Reshaping a minibinder against the ribonuclease P protein

The binder covered a patch of the Eubacteriales ribonuclease P protein component where a helix lies beside a sheet, with aromatic and aliphatic side chains set among lysines and arginines. All structures and binding outcomes here were computed, and none came from an experiment.

Target sequence: MDVYRIKKNAEFRAVYKRGKSFSNNLLVLYVYMNRKNVNRLGVSVSKKVGKSVVRNRIKRLIKESFRLNSDYMKVENGYDLVFIARKASNGKSYVEINNSVKNLIKKAGLYK

Starting binder: EEPTEEEKREDEEIYRIYDRNLAALKAKARRVVEKYAPELLSPENRARLAELEAEVEELRRSGDDFLVVMGEYAEAYVHLEQLMEAARRAGQ

In silico complex, binder last:
């Protein structure tokens, strides 16, 4: 399945301005109903998490986790999901990141 | 690339919303902690919040990327939420 990405800063701004937030130890998730009947992924990793190699690894782990979960998610209305990696995510395994992503999707009520 | 003037205004509007919400959350956290676990109003917890707030301000002043600034706001919010959760647990 293809993962649609939030590309424009204006789209990120809309999510932060009007979206609902959910958090756990590793990540924060903002969710905004886009009404496009497609879920779109945005990922943000603070400079405090690490250098670019570390941040890019975390982005990849979140993207892969989202991709593998996307078939089990609601798509009827369409949602923009922005994941923000917290400092604690540095050094975490794929399994740990995936569990954190799944926890937030569940908290947001976005599983089928 | 460089944000347009309209984008800068939108960022500042969002920052003001988050500052207002942060102030409200701080007041709520103080009330919850005072009620359930006043010992958590420690110098360490106050210093931690001050550090997070100072970092938000520094990132905004330096003209850092919008998404980086929002990440730091998220850290401040989570700190306060965790403090309230800890206070409620201690008060049981």
């Amino acid at each position: 399945m293809d993962v649609y990405r939030i590309k424009k800063n204006a789209e990120f701004r809309a999510v932060y301005k009007r979206g609902k937030s959910f958090s756990n130890n590793l990540l924060v998730l903002y969710v905004y109903m886009n009404r496009k009947n497609v879920n779109r992924l945005g990922v943000s990793v603070s400079k405090k998490v690490g250098k670019s190699v570390v941040r890019n690894r975390i982005k990849r782990l979140i993207k892969e986790s989202f991709r593998l979960n996307s078939d089990y998610m609601k798509v009827e209305n369409g949602y923009d999901l922005v994941f923000i990696a917290r400092k604690a995510s540095n050094g975490k395994s794929y399994v740990e990141i995936n569990n954190s992503v799944k926890n937030l999707i569940k908290k947001a009520g976005l599983y089928k | 690339e460089e944000p347009t003037e309209e984008e800068k205004r939108e960022d500042e509007e969002i920052y003001r919303i988050y500052d207002r919400n942060l102030a409200a959350l701080k007041a709520k956290a103080r009330r919850v902690v005072e009620k359930y676990a006043p010992e958590l109003l420690s110098p360490e917890n106050r210093a931690r919040l001050a550090e997070l707030e100072a970092e938000v301000e520094e990132l905004r002043r330096s003209g850092d990327d919008f998404l980086v600034v929002m990440g730091e706001y998220a850290e401040a919010y989570v700190h306060l939420e965790q403090l309230m959760e800890a206070a409620r647990r201690a008060g049981q």

The 92-residue binder docked mainly through its first and third helices. Its Y18, F66, L67 and M70 gathered around target Y16, while its acidic residues paired with target R13, K17, K47, K48 and R86. Each variant was built on the template, meaning the best design up to that point.

1. Y18F and V78M changed helices 1 and 3. Y18 had leaned on target Y16 and Y30, hydrogen bonding to Y30 and the Y16 backbone, while V78 rested on target R86. In silico, affinity fell far below the template's. No reliable pose emerged. Losing the hydroxyl may have mattered, but its effect could not be separated from that of V78M.

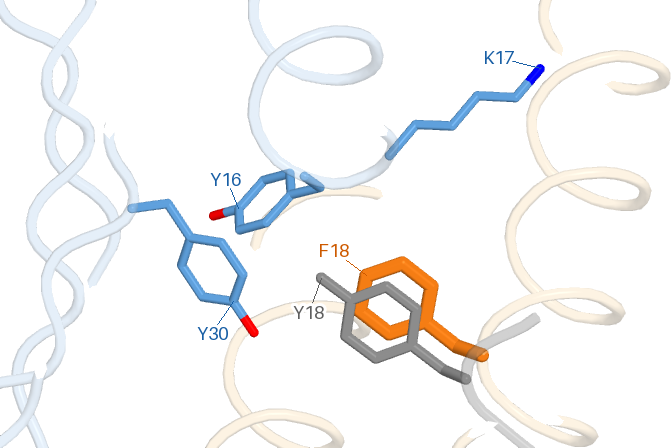
Y18F beside target Y16, K17 and Y30, with the old side chain gray, the new one orange and target residues blue. Dashes in these pictures mark polar contacts in a single prediction; the discussion ignores those that don't recur across predictions.

2. I14L in helix 1 came with E81Q in helix 3. I14 had lain against target R13 and K17, and E81 grazed target S23. This pair was predicted to bind more tightly, and the variant became the template. L14 met target Y16 and K17, Q81 still only grazed S23, and binder F66 gained target N9 and F12, although binder E7 lost its salt bridge to R13. Leucine's different branching may have let the hydrophobic cluster settle better.

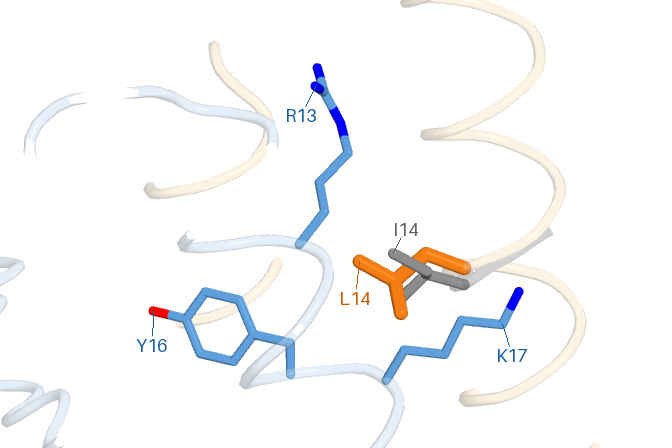
I14L with target R13, Y16 and K17.

3. E55D shortened a helix 2 acid paired with target K48, and F66N replaced a helix 3 ring lying against target N9, F12, R13 and Y16. Per the model, these swaps lowered affinity sharply. The binder could not be placed with confidence, plausibly because a small amide cannot replace a ring's packing and a shorter acid has less reach.

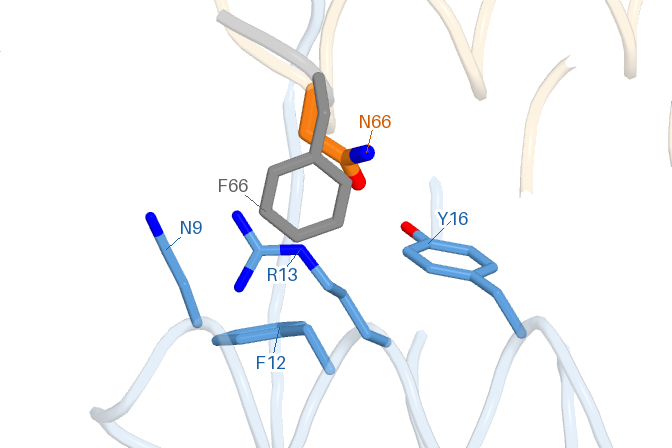
F66N laid onto the template's pose, with target N9, F12, R13 and Y16.

4. D11F replaced a helix 1 acid bridged to target R13, while F66W enlarged the ring beside that arginine. With the template as baseline, computed affinity dropped steeply. No dependable pose remained, and either lost charge pairing or crowding could have been responsible.

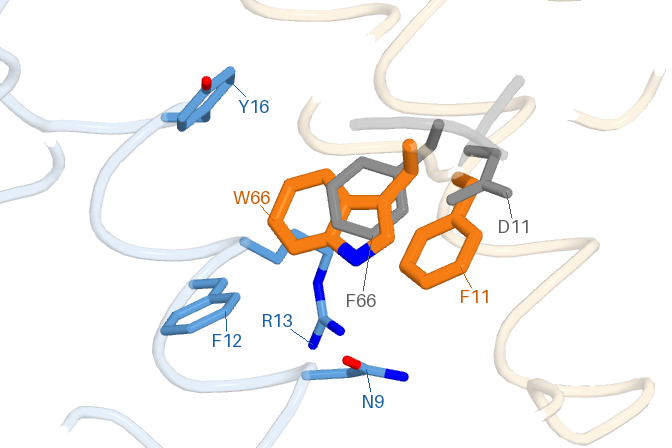
F66W and D11F near target N9, F12, R13 and Y16.

5. A74V and E75W altered neighbours in helix 3. A74 had brushed target V28 and I84, and E75 formed a salt bridge with target R86. The swaps yielded a binder predicted to grip less firmly than the template. It adopted a different pose, with V74 against target S21, V28 and Y30, and W75 on R86 without the charge pair. Added bulk facing the sheet may have displaced the helix.

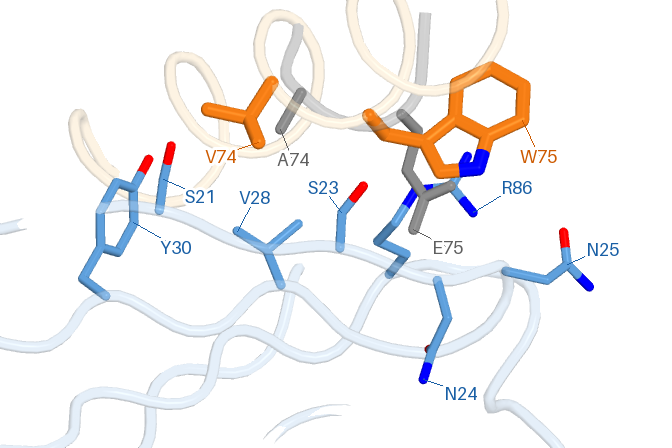
E75W and A74V near target S21, V28, Y30 and R86, with the old binder laid onto the new pose.

6. E75W and V78W put tryptophans at two helix 3 positions that had touched target R86. Binding was expected to be about level with the template's, which was retained. In a shifted pose, W75 lay on R86 and hydrogen bonded to the target N24 backbone, while W78 reached target S23 and N24. These gains perhaps offset the lost R86 salt bridge and reduced packing on target K17.

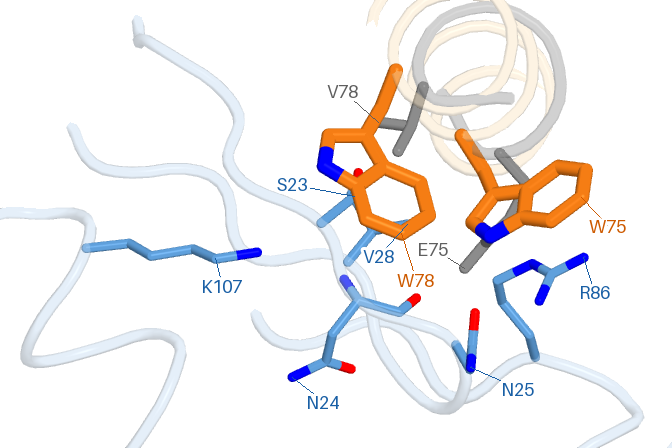
E75W and V78W near target S23, N24 and R86, with the old binder laid onto the new pose.

7. E10Q neutralized a helix 1 acid paired with target R13, and V78M lengthened a side chain resting on target R86. Modelled affinity declined greatly relative to the template, and the docking was uncertain. V78M had now accompanied two such losses, making it a suspect, although the tolerated tryptophan argued against size alone.

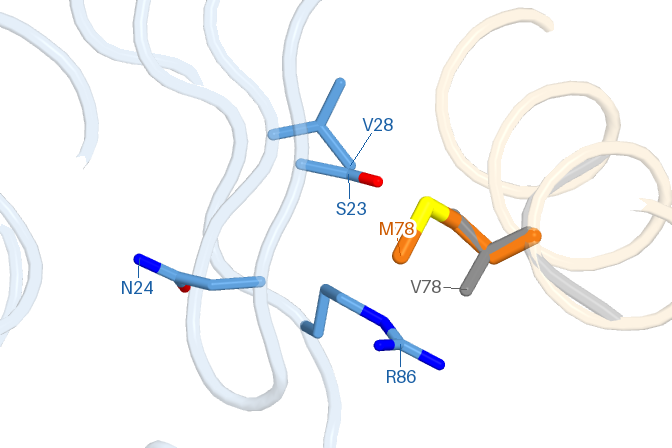
V78M laid onto the template's pose, with target S23, N24, V28 and R86.

8. E13D shortened the helix 1 partner of target K17, and F66V trimmed the side chain covering target F12 and Y16. For this pair, the prediction was much looser binding. No trustworthy pose resulted, possibly because the shorter side chains fell short of their partners.

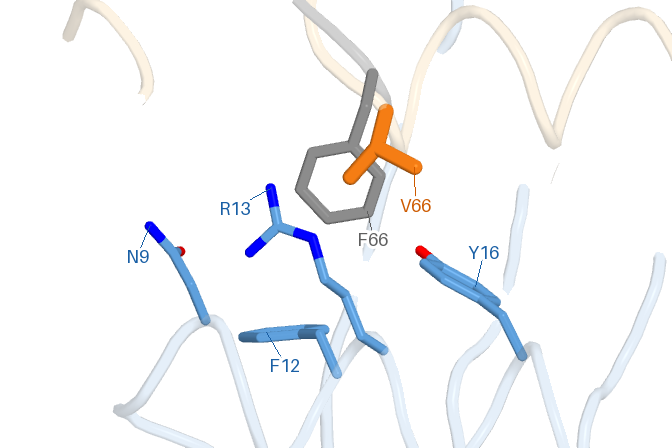
F66V with target N9, F12, R13 and Y16.

9. E10L and the loop swap D64Y replaced acids bridged to target R13 and K47, respectively. According to the model, they cut affinity severely. L10 and Y64 still touched those partners, but both salt bridges were gone, as was the hydrogen bond from binder Y18 to target Y30. Neutral packing was apparently a poor substitute for charge pairing here.

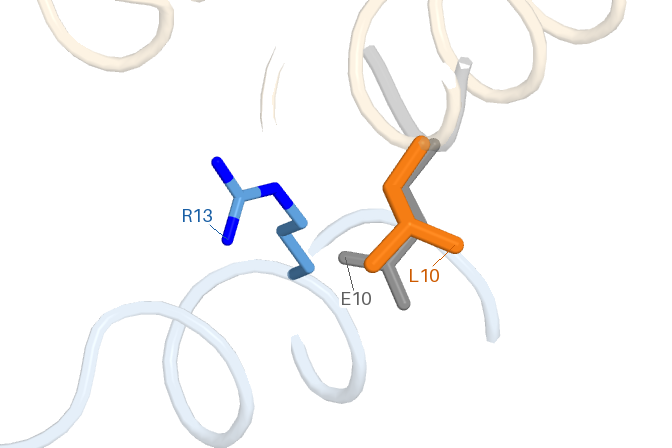
E10L beside target R13.

10. E10F and D11E changed two adjacent acids, both bridged to target R13. Against the template, the swaps reduced predicted affinity heavily and left no convincing pose. Perhaps the arginine needed both carboxylates at their original reach.

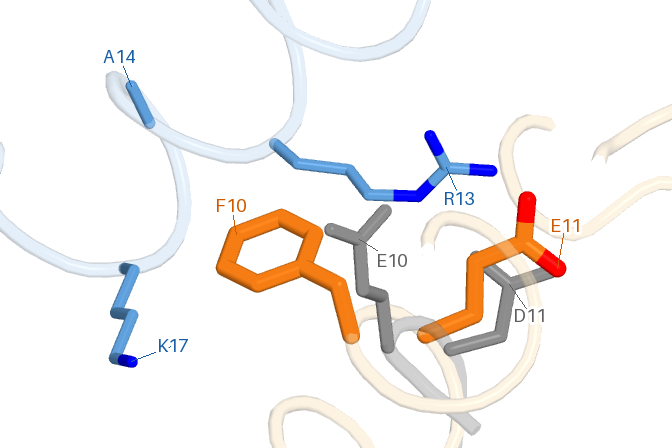
E10F and D11E laid onto the template's pose, with target R13, A14 and K17.

11. Y18W enlarged the ring that hydrogen bonded to target Y16 and Y30, while D19M changed a neighbour with no lasting target contact. The resulting binder was modelled to grip about as firmly as the template, which stayed in place. The pose shifted, with W18 lying on Y16 and hydrogen bonding to it, but leaving Y30. Tryptophan, unlike phenylalanine, keeps a hydrogen bond donor, which may explain the tolerance.

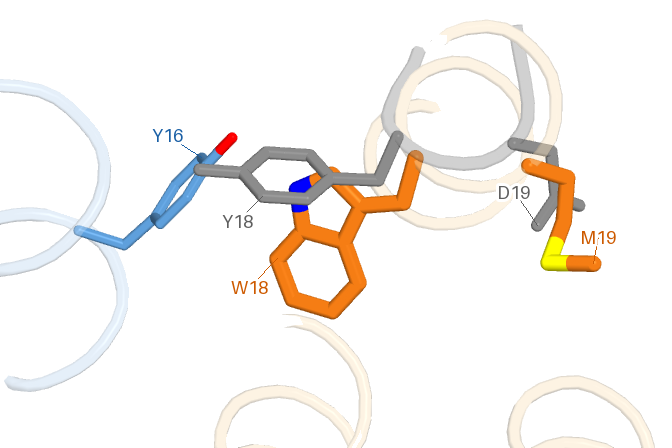
Y18W and D19M with target Y16, the old binder laid onto the new pose.

12. E7W replaced a helix 1 residue lying against target R13, and F66A removed the ring spanning target N9, F12, R13 and Y16. This variant was expected to bind far more weakly than the template. Its placement was unresolved, but alanine presumably left a hollow that the tryptophan did not make up for.

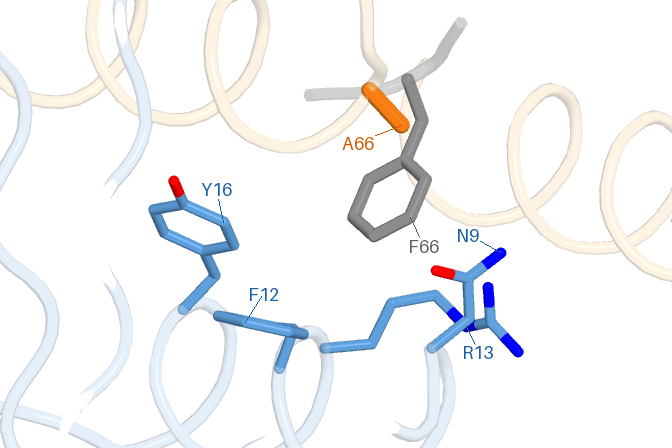
F66A with target N9, F12, R13 and Y16.

13. F66Y and M70W enlarged two helix 3 residues that pressed on target Y16. In silico, affinity sank far beneath the template's, with no credible pose. The cluster may have lacked room for a hydroxyl, an indole or both.

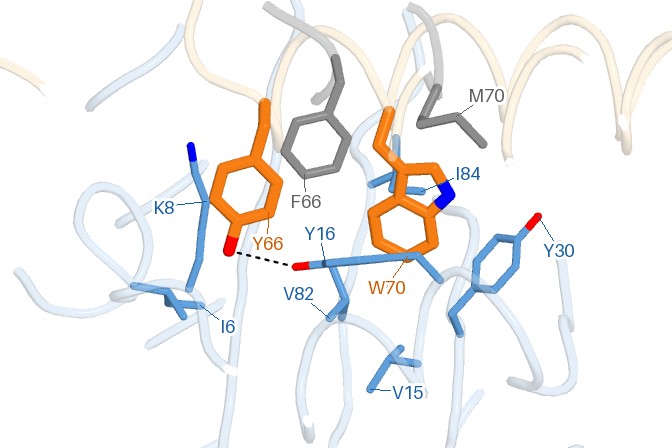
F66Y and M70W among target V15, Y16, Y30 and I84.

14. L14I restored isoleucine where leucine touched target Y16 and K17, and E75S removed the acid paired with target R86. Here the computed binding was far looser. The pose shifted, both new residues merely skimmed the target, and binder R48 came close to the like-charged R86. Repulsion there and lost contacts around K17 probably contributed.

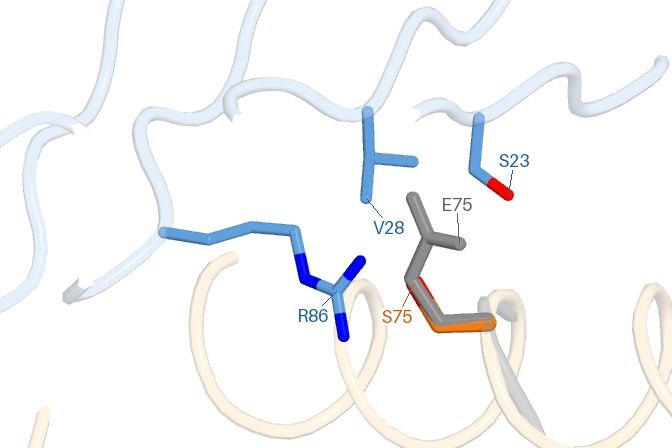
E75S near target S23, V28 and R86, with the old binder laid onto the new pose.

15. V68Y enlarged a helix 3 residue that grazed target S46 and K47, and E75Q neutralized the partner of target R86. Per the model, affinity was greatly reduced, and no pose was secure. Since variant 6 had tolerated losing this charge, crowding by the tyrosine was a plausible contributor.

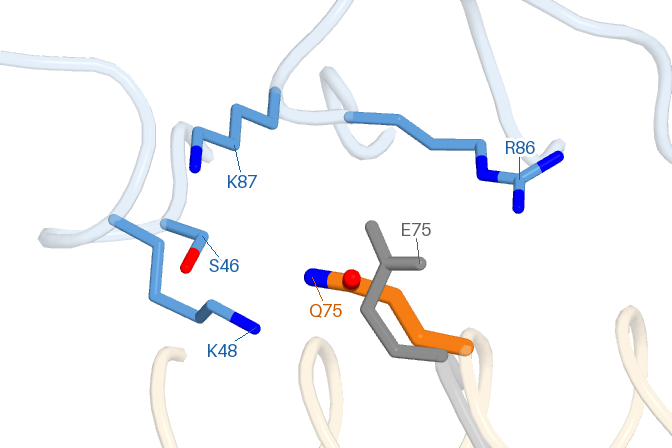
E75Q with target S46, K48, R86 and K87.

16. Y18W and F66L changed two rings that lay against target Y16. Relative to the template, they lowered calculated affinity drastically, leaving the docking in doubt. Y18W had been tolerated alongside D19M, so F66L was the likelier cause, suggesting that hydrophobicity alone could not replace the phenyl ring.

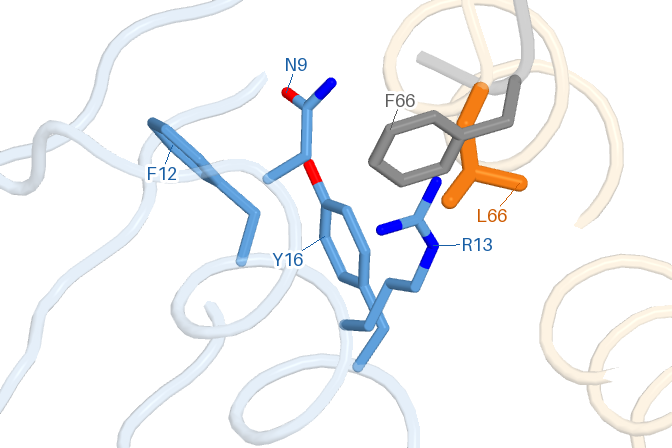
F66L with target N9, F12, R13 and Y16.

17. R30E reversed a helix 1 charge with no persistent target contact, and G71P replaced a helix 3 glycine that brushed target I84. They yielded a binder predicted to grip far more firmly, which became the template. P71 nestled against target S46 and I84, while E30 still made no steady contact. Target R13 gained packing from binder E10 and L14 and a salt bridge from binder D65, as binder F66 withdrew from target N9, F12 and R13. Proline usually strains a helix, but here its ring may have filled a gap, and the added negative charge may have suited the basic target. Neither swap was tested alone.

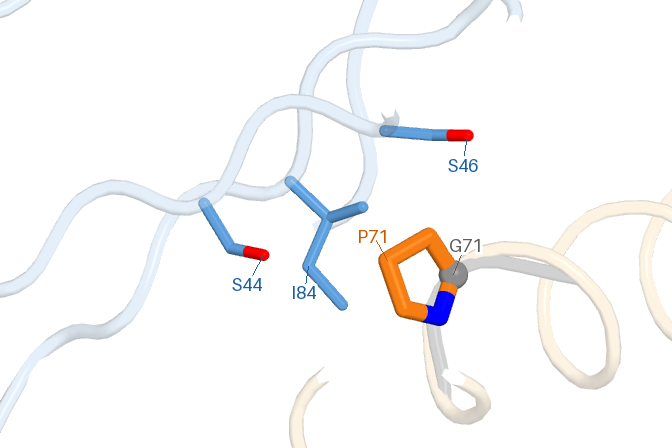
G71P with target S44, S46 and I84.

Variant 17 was the best design overall, carrying I14L, R30E, G71P and E81Q, and its predicted binding was far stronger than that of the starting binder.

Final binder: EEPTEEEKREDEELYRIYDRNLAALKAKAERVVEKYAPELLSPENRARLAELEAEVEELRRSGDDFLVVMPEYAEAYVHLQQLMEAARRAGQ

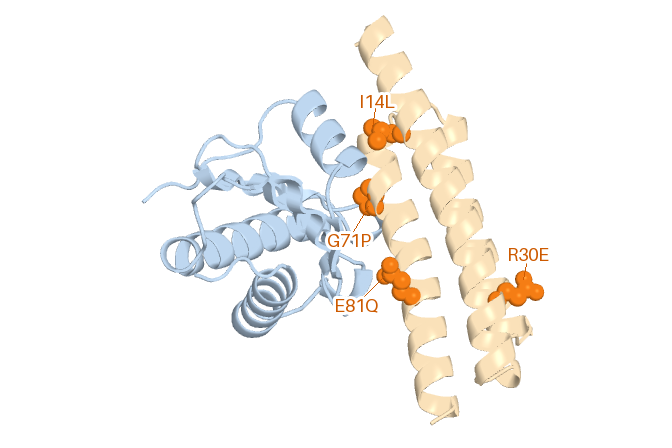
The final complex, with the target pale blue, the binder pale orange and side chains that differ from the start as orange spheres.

Because swaps came in pairs, preferences at single positions remained inferences. The predictions favored a closely fitted hydrophobic cluster of binder F66, L67 and M70 around target Y16, with leucine nearby at binder position 14 and an aromatic hydrogen bond donor at 18. They also favored a compact proline at 71 against target S46 and I84. Around that core they favored acids facing the basic rim: in the confidently modelled final interface, binder D11 and D65 paired with target R13, E13 with target K17, E55 and E58 with target K48, and E75 with target R86.

The predictions argued most consistently against replacing binder F66, since smaller, larger and more polar substitutes all accompanied large losses. They also disfavored variants that removed the acids at binder positions 10, 11 or 64, added bulk at 68, 70 or 74, or placed methionine at 78. Giving up binder E75 broke even only when tryptophans at both 75 and 78 made new contacts.